The target is a putative transcriptional regulator from Pseudomonadota.

Target sequence: MAEYRYTECGLDNVLIVGVSFISDDAGEECIDIPNVHDLHRAIAEGITKKRSSMTGRELRFLRTEMGMTQAELARLVHREPLAISRWERGEVEAIDSNAEALIRLHAIQALEIDNPRIADLSAWCTPAAETPQIIIDGSQEGQYHVAA

Starting nanobody, numbered sequentially along the chain: EVQLVESGGGLVQPGGSLRLSCAASGFNFGVYAMYWVRQAPGKGLEWVSEIDADYGDTKYPQSVRGRFTISRDNAKNTLYLQMNSLRPEDTAVYYCAKGYFGDGGYRQFLNQLVRGQGTLVTVSS

The predicted pose of the binder on its target:
Amino acid sequence: MAEYRYTECGLDNVLIVGVSFISDDAGEECIDIPNVHDLHRAIAEGITKKRSSMTGRELRFLRTEMGMTQAELARLVHREPLAISRWERGEVEAIDSNAEALIRLHAIQALEIDNPRIADLSAWCTPAAETPQIIIDGSQEGQYHVAA
Amino acid sequence: EVQLVESGGGLVQPGGSLRLSCAASGFNFGVYAMYWVRQAPGKGLEWVSEIDADYGDTKYPQSVRGRFTISRDNAKNTLYLQMNSLRPEDTAVYYCAKGYFGDGGYRQFLNQLVRGQGTLVTVSS
């Protein structure tokens, strides 16, 4: 079973399992990741259910997956756009937990992800010593889902 | 529905210049990295420029660096490519493409990007 660290999305904690490789026009081996749109939906689901606070990079990924500008997201959480920018660049130690919970809930609704209990989601928005990996099962061609 | 409409292509002599435009609609343009890609006759897609959404950083492959300049106007939902010092090998259909990533650098998945119908650039003496 092949594994691929999917850094093209701007995250360093996403691992896709069950991928295959194909030859490109120059005869070089490259990763075969069909249906990148579904892959990104699965990554977003992993972020919204991650059991530690979001990183700035995860926040940016989720915001762009929802199709929102920093200003639009700032209005959602009642902050200035600069606050979103600082959170995304890692200029603060942690994203405000209440804002993060609201952002996760918004993403769950916008991306049609299964709703967790609000108490669970609130508990997940706490710092952890290290950010968990988001493992995506890509073994069924063009279908992606968060692995257990 | 995402729509990208390229324009500005044409016939130009070697050493000449062209400016391509891409009108975007159906998505929040300012959120996404944007790309110009090209397809020369009988060849696959080739990335020729990238511009980041939030910070405006630009990137170019060596084949066009110093000759091509990508820019965007988020207020007009328009992407541009200024092409200078054109060479016969620049002959291709040029496509505007919407990225899936906020940071850009998505070269190996070019065939999966949403793109327009393209505009033909022919560089011939």
């Amino acid at each position: 079973m092949a594994e691929y660290r999917y850094t093209e999305c701007g995250l360093d904690n996403v691992l896709i399992v069950g991928v295959s490789f194909i030859s490109d026009d120059a005869g070089e081996e490259c990763i075969d990741i069909p249906n990148v749109h579904d892959l990104h939906r699965a990554i977003a689901e992993g972020i919204t259910k991650k059991r530690s606070s979001m990183t700035g990079r995860e926040l940016r990924f989720l915001r762009t997956e929802m199709g929102m500008t920093q200003a639009e997201l700032a209005r959602l959480v009642h902050r200035e756009p600069l606050a979103i920018s600082r959170w995304e660049r890692g200029e603060v130690e942690a994203i405000d937990s209440n804002a993060e919970a609201l952002i996760r809930l918004h993403a769950i609704q916008a991306l049609e992800i299964d709703n967790p209990r609000i108490a669970d989601l609130s508990a997940w928005c706490t710092p952890a010593a290290e950010t968990p990996q988001i493992i995506i099962d890509g073994s069924q061609e063009g279908q992606y889902h968060v692995a257990a | 529905e995402v729509q990208l409409v390229e324009s500005g292509g044409g016939l130009v002599q070697p050493g000449g210049s062209l400016r391509l435009s891409c009108a975007a609609s159906g998505f929040n343009f300012g959120v996404y990295a944007m790309y110009w890609v090209r397809q020369a006759p009988g060849k696959g897609l080739e990335w020729v420029s990238e511009i980041d959404a939030d910070y405006g950083d630009t990137k170019y492959p060596q084949s066009v660096r110093g000759r091509f300049t990508i820019s965007r106007d988020n207020a007009k939902n328009t992407l541009y490519l200024q092409m200078n010092s054109l060479r016969p090998e620049d002959t291709a259909v040029y496509y505007c493409a919407k990225g899936y990533f906020g940071d850009g650098g998505y070269r190996q998945f070019l065939n999966q990007l949403v793109r327009g119908q393209g505009t033909l650039v022919t560089v011939s003496s």

All structures and binding outcomes here come from computation, not measurement.

The first design makes two replacements in the nanobody, D to Y at position 54 in CDR2 and F to K at position 109 in CDR3. D54 forms salt bridges with the target's R60 and R63, while F109 rests against target residues Y6, E8, I31 and I33. Computed binding goes down sharply, and the start remains the running best. The variant cannot be placed reliably on the target. Losing the salt bridges could be costly, as could putting a charge on a largely nonpolar patch.

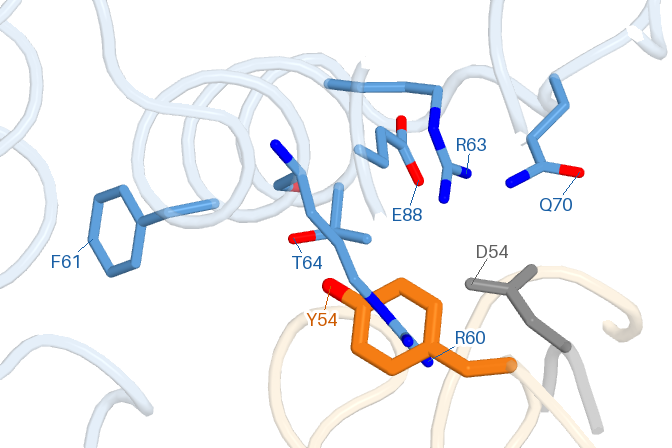
D to Y at position 54, overlaid on the earlier pose, with the old side chain gray, the new one orange and target residues including R60, R63 and E88 blue. In every panel, a dashed line is a polar contact in that particular model; some don't hold up in repeat predictions, and the text doesn't count them.

Another design pairs D to I at position 52 with D to L at position 54. Both CDR2 aspartates make salt bridges to the target's R60, and D54 also reaches R63. The pair underperforms the start in silico and is dropped. There is no dependable pose to inspect, but aliphatic side chains would leave those arginine charges less well compensated.

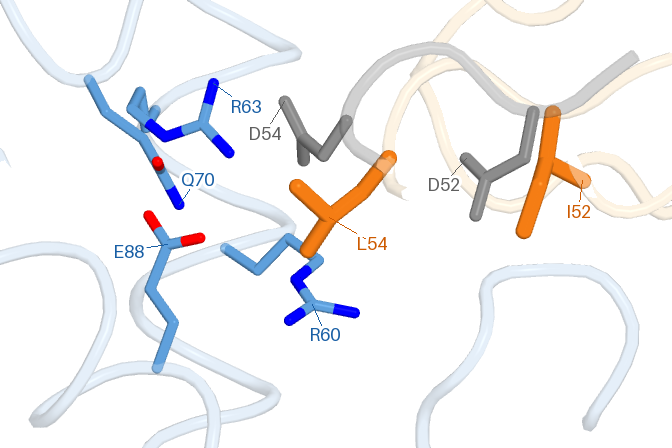
D to I at position 52 and D to L at position 54, beside target R60, R63, Q70 and E88.

Next comes F to G at position 101 in CDR3, removing a ring that lies against the target's E8, C9 and H40. This is predicted to be very helpful, and the design becomes the running best. The glycine only grazes target T64. Elsewhere, the nanobody's Y55 gains a hydrogen bond to target S85, and its D52 loses the salt bridge to R60. These contacts hardly explain so large a gain. Perhaps the ring crowds the interface, and the loop settles better without it.

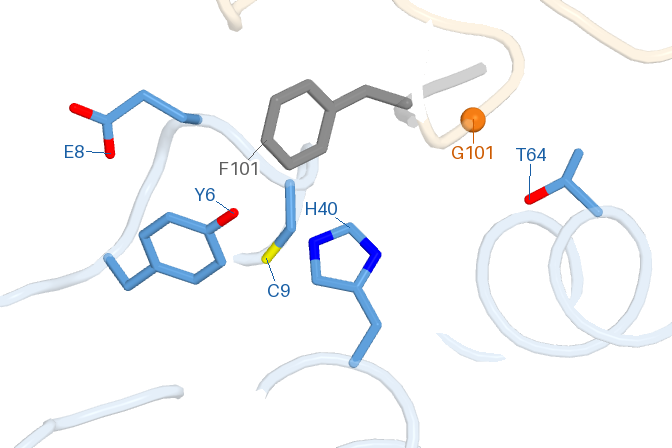
F to G at position 101, with target E8, C9, H40 and T64.

At the same site, G to K at position 101 puts a long, charged side chain where glycine just brushes the target's T64. The design underperforms the running best by a wide margin in silico, so glycine stays. No trustworthy pose emerges. Lysine may be too long for the space, and its charge may be unwelcome near target R60.

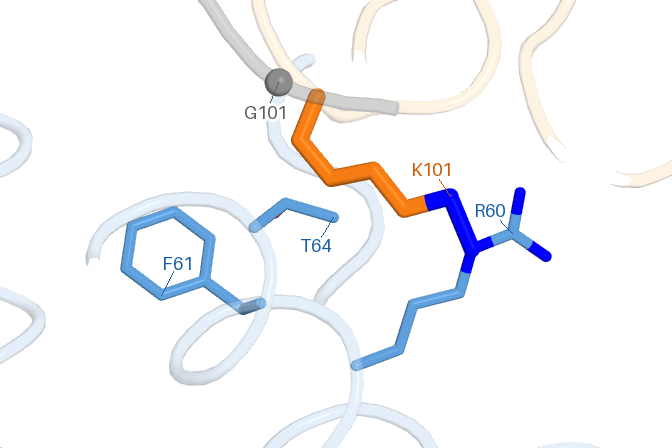
G to K at position 101, near target R60, F61 and T64.

Back in CDR2, the replacement is D to T at position 54. In the running best, the aspartate pairs with the target's R60 and R63 and touches Q70, but also sits near the like charge of E88. The change is predicted to be harmless, though it brings no gain and is not kept. Threonine makes only glancing contact with R60, R63 and Q70, while hydrogen bonds are gained and lost elsewhere. The salt bridges seem to be worth little on balance, possibly because repulsion from E88 offsets them.

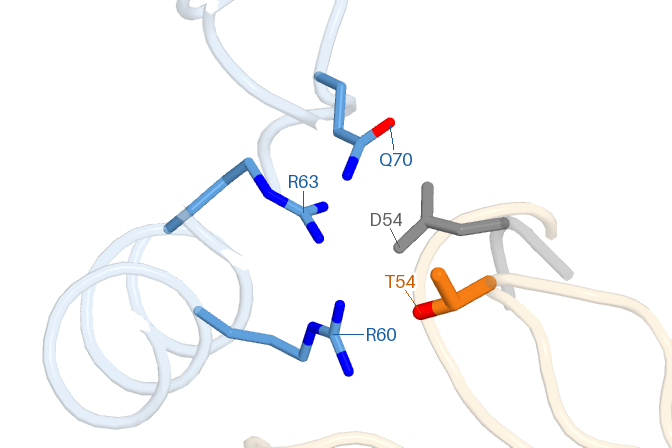
D to T at position 54, facing target R60, R63 and Q70.

Two CDR3 replacements come together, Y to P at position 106 and Q to G at position 112. Y106 leans on the target's E8 and H40, and Q112 hydrogen-bonds to the target backbone at I33, N35 and V36. Computed binding falls steeply, leaving the running best in place. Neither new residue keeps a lasting contact with the target. The lost packing, the lost hydrogen bonds and proline's restriction of the backbone could all contribute.

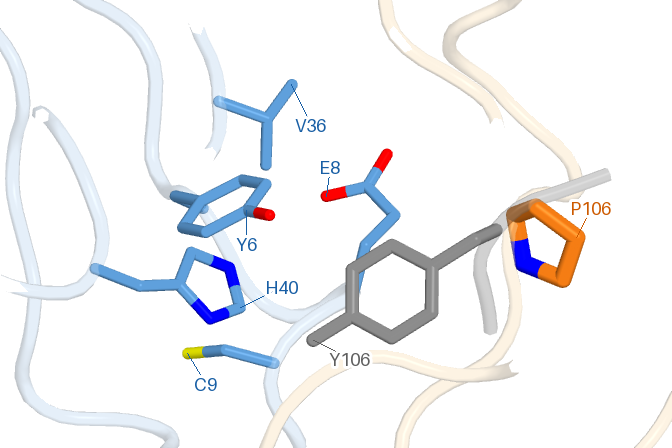
Y to P at position 106, with target E8, C9, V36 and H40.

The next design combines G to Q at position 102 with D to F at position 103. Both original CDR3 residues engage the target's R60, G102 through a backbone hydrogen bond and D103 through a salt bridge. The combination is predicted to be harmful and is set aside. Q102 now lies against R60, and F103 merely skims target E8, C9 and G10. Loose packing is probably a poor exchange for polar bonds to an arginine.

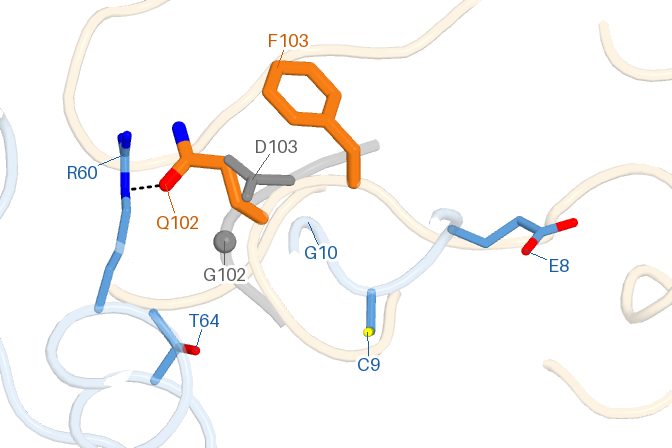
G to Q at position 102 and D to F at position 103, among target E8, C9, G10 and R60.

Y to N at position 106 is then tried with F to G at position 109. The tyrosine contacts the target's E8 and H40, and the phenylalanine covers target Y6, E8, I33 and V36. In silico, this design greatly underperforms the running best, and neither replacement is retained. Its placement is too uncertain to assign contacts. Removing both rings presumably strips CDR3 of much of its packing surface, although their shares cannot be separated here.

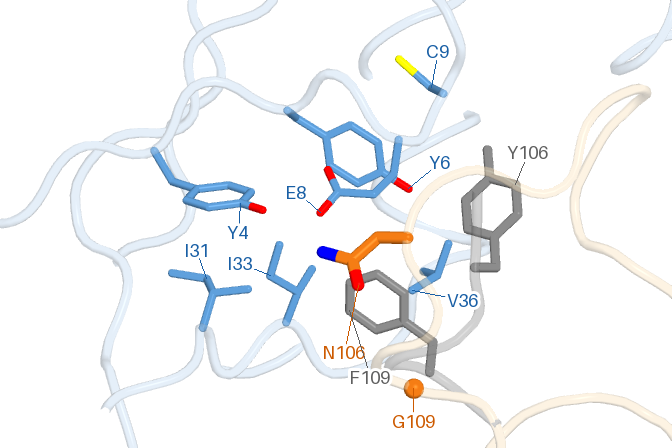
Y to N at position 106 and F to G at position 109, overlaid on the earlier pose, with target Y6, E8, I33 and V36.

Another CDR3 pairing is Y to F at position 100 and Y to F at position 106. Y100 sits against the target's V36 and H40, and Y106 against its E8 and H40. Computed binding goes up, and both replacements enter the running best. The rings keep their partners, with F106 also reaching target C9. The backbones of nanobody G101 and G102 gain hydrogen bonds to target E65 and T64, while nanobody Y55 loses its bonds to target Q70 and S85. Shedding the hydroxyls may make the rings easier to bury, but either position could account for the gain.

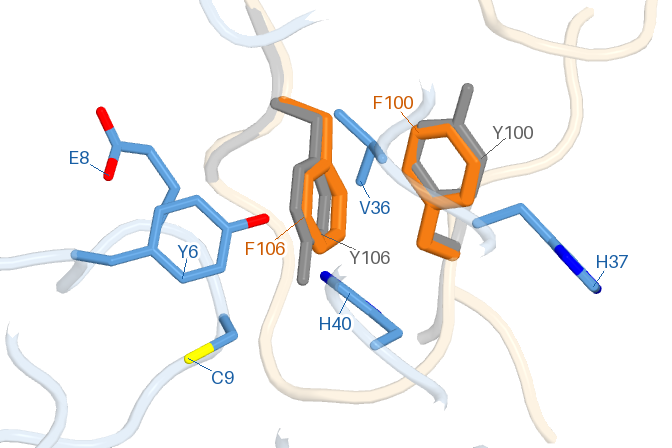
Y to F at positions 100 and 106, against target E8, C9, V36 and H40.

On this background, G to T at position 101 adds a small, branched side chain to a residue whose backbone bonds to the target's E65. Computed binding is essentially unchanged, and the running best keeps its glycine. Threonine meets target F61, but the backbone hydrogen bonds from nanobody G102 to target T64 and from nanobody D103 to target C9 disappear. A small side chain apparently fits, with its packing perhaps balancing the disturbance to its neighbours.

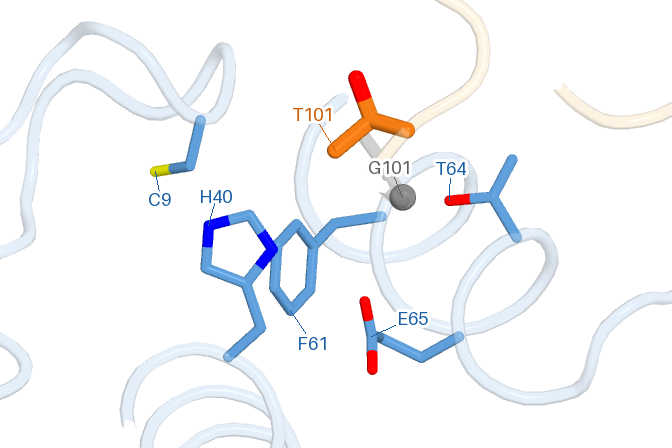
G to T at position 101, with target C9, F61, T64 and E65.

F to N at position 106 exchanges the ring lying on the target's E8, C9 and H40 for a short amide. This design underperforms in silico, so F106 is retained. Asparagine finds no consistent partner, and the nanobody's G101 and D103 lose their backbone hydrogen bonds to target E65 and C9. The ring probably supports the loop's shape as well as supplying contact of its own.

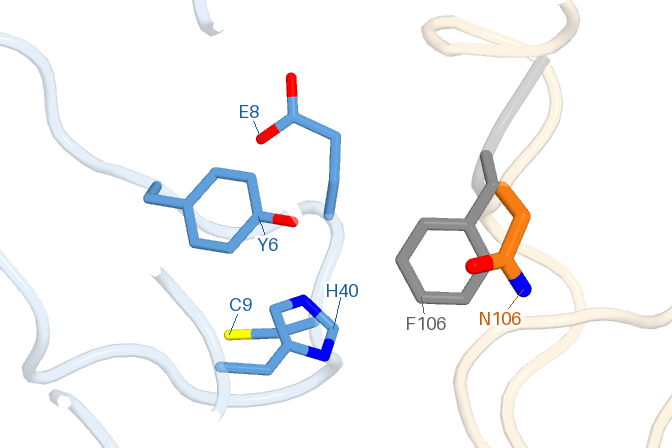
F to N at position 106, beside target Y6, E8, C9 and H40.

With F to T at position 100, the ring that changes is the one resting on the target's V36 and H40. The replacement is predicted to be very harmful and is not carried forward. Threonine scarcely reaches either residue, and the nanobody's F106 loses contact with target C9. A short, partly polar side chain seems unable to cover this stretch of helix.

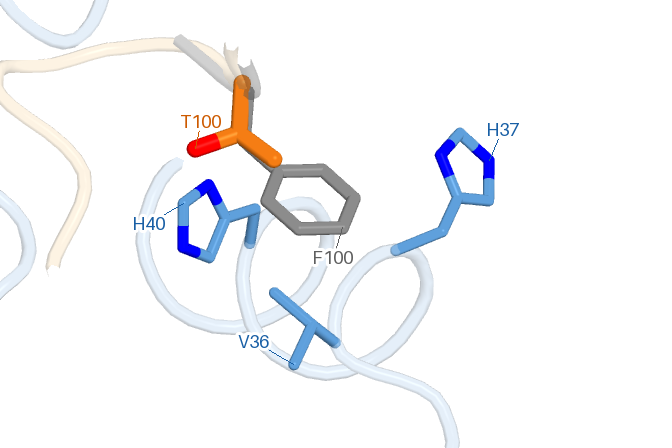
F to T at position 100, opposite target V36, H37 and H40.

The following design makes F to V at position 100, again replacing the ring on target V36 and H40. Computed binding goes down, and phenylalanine stays. Valine holds on to H40 but loses V36. It is about the size of threonine yet costs less, which suggests that nonpolar character matters here along with reach.

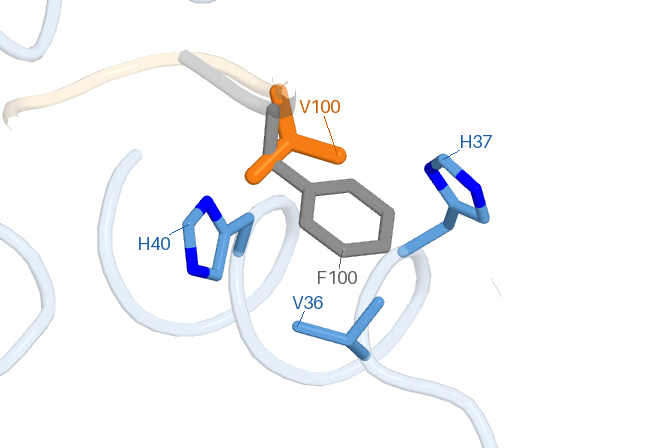
F to V at position 100, opposite target V36, H37 and H40.

G to F at position 101 now accompanies Q to G at position 112. The G101 backbone bonds to the target's E65, while Q112 bonds to the target backbone at I33, N35 and V36 and lies against P34 and V36. Together they are predicted to be strongly harmful, and the running best stands. F101 contacts target C9, H40 and F61, but the neighbouring G102 and D103 lose their backbone hydrogen bonds to the target, and G112 makes no stable contact. The result fits crowding at 101, though losing the glutamine may also matter.

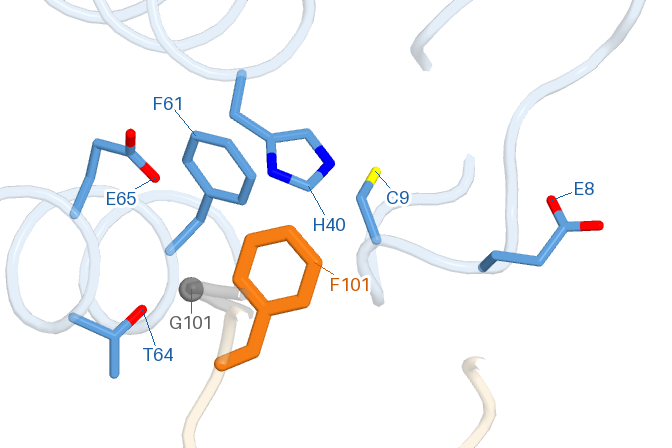
G to F at position 101, with target C9, H40, F61 and E65.

A design spanning CDR1 and CDR3 carries N to H at position 28 and D to N at position 103. N28 hydrogen-bonds to the target's E72 and the backbone of its G67. D103 has a salt bridge to target R60 and a backbone bond to target C9. The design underperforms the running best in silico and is dropped. Histidine keeps the bond to E72 but not to G67, N103 offers R60 a neutral hydrogen bond, and nanobody G101 and G102 lose their backbone bonds to the target. The missing charge is a plausible cause, but the histidine cannot be ruled out.

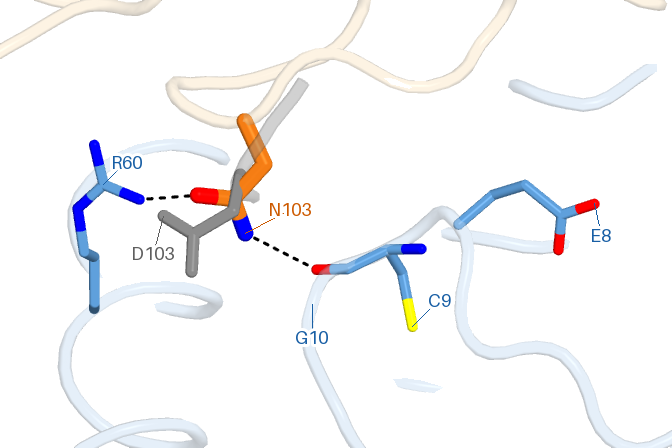
D to N at position 103, near target E8, C9, G10 and R60.

D to Q at position 54 substitutes a longer, neutral amide for the aspartate that pairs with the target's R60 and R63 close to its E88. The design outperforms the running best in silico and takes its place. Glutamine both hydrogen-bonds to R60 and lies against it. It likely escapes repulsion from E88 while keeping a hold on the arginine, which the shorter threonine only grazes.

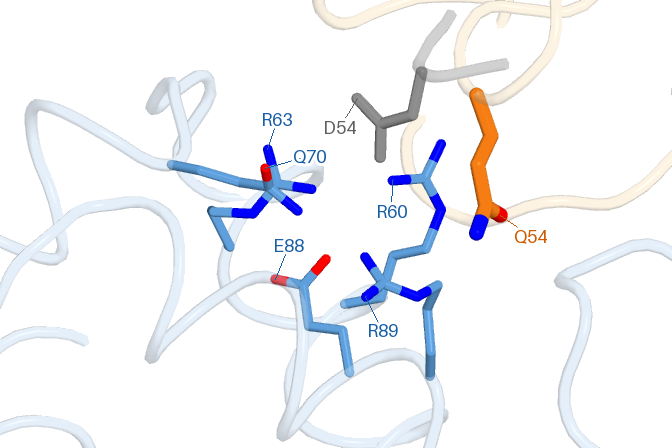
D to Q at position 54, among target R60, R63, Q70 and E88.

With Q54 in place, G to Y at position 101 introduces a phenol ring where glycine lightly touches the target's C9, H40, F61, T64 and E65. Computed binding goes down, so glycine remains. Tyrosine presses against target C9, G10, R60, F61 and T64, but nanobody G102 loses its backbone bond to T64 and nanobody Q54 no longer packs against R60. Bulk here appears to disturb more than its contacts repay.

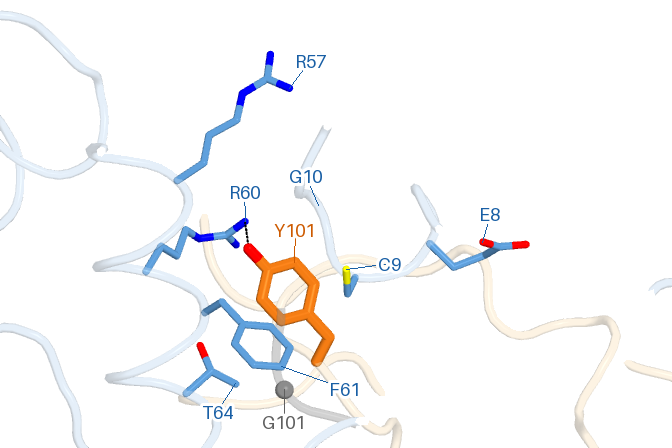
G to Y at position 101, with target C9, G10, R60, F61 and T64.

The best design overall carries D to Q at position 54, Y to F at position 100, F to G at position 101 and Y to F at position 106. It far outperforms the start in silico, and its interface is modelled with confidence.

Final sequence: EVQLVESGGGLVQPGGSLRLSCAASGFNFGVYAMYWVRQAPGKGLEWVSEIDAQYGDTKYPQSVRGRFTISRDNAKNTLYLQMNSLRPEDTAVYYCAKGFGGDGGFRQFLNQLVRGQGTLVTVSS

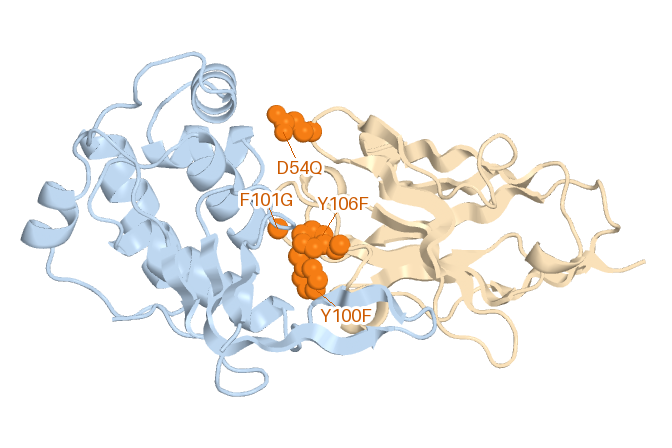
The whole final complex, with the target pale blue, the nanobody pale orange and the side chains that differ from the start as orange spheres.

Against this target, the predictions favor a CDR3 that lays nonpolar rings on the surface: F100 on target V36 and H40, F106 on target E8, C9 and H40, and F109 on target Y6, E8, I33 and V36. Small side chains at 100 or 106 lower computed binding. The case for F109 is less direct, since it changes only alongside other residues. Position 101 should stay small, with glycine or threonine preferred to phenylalanine, tyrosine or lysine, even though the rings make more contact.

Around the target's R60, the predictions favor polar partners, namely a neutral glutamine at nanobody position 54, where target E88 is close, and probably an aspartate at 103. The nanobody's Q112 and N28 hydrogen-bond to the target backbone and look worth keeping, although their support, like that for G102 and D103, comes from paired replacements. Its V31 and Y32 add contacts around target T64 and G67 but are untested. The changes to avoid, by these predictions, are adding bulk at 101, shrinking the CDR3 rings at 100, 106 and 109, and trading the polar partners of R60 for hydrophobic ones.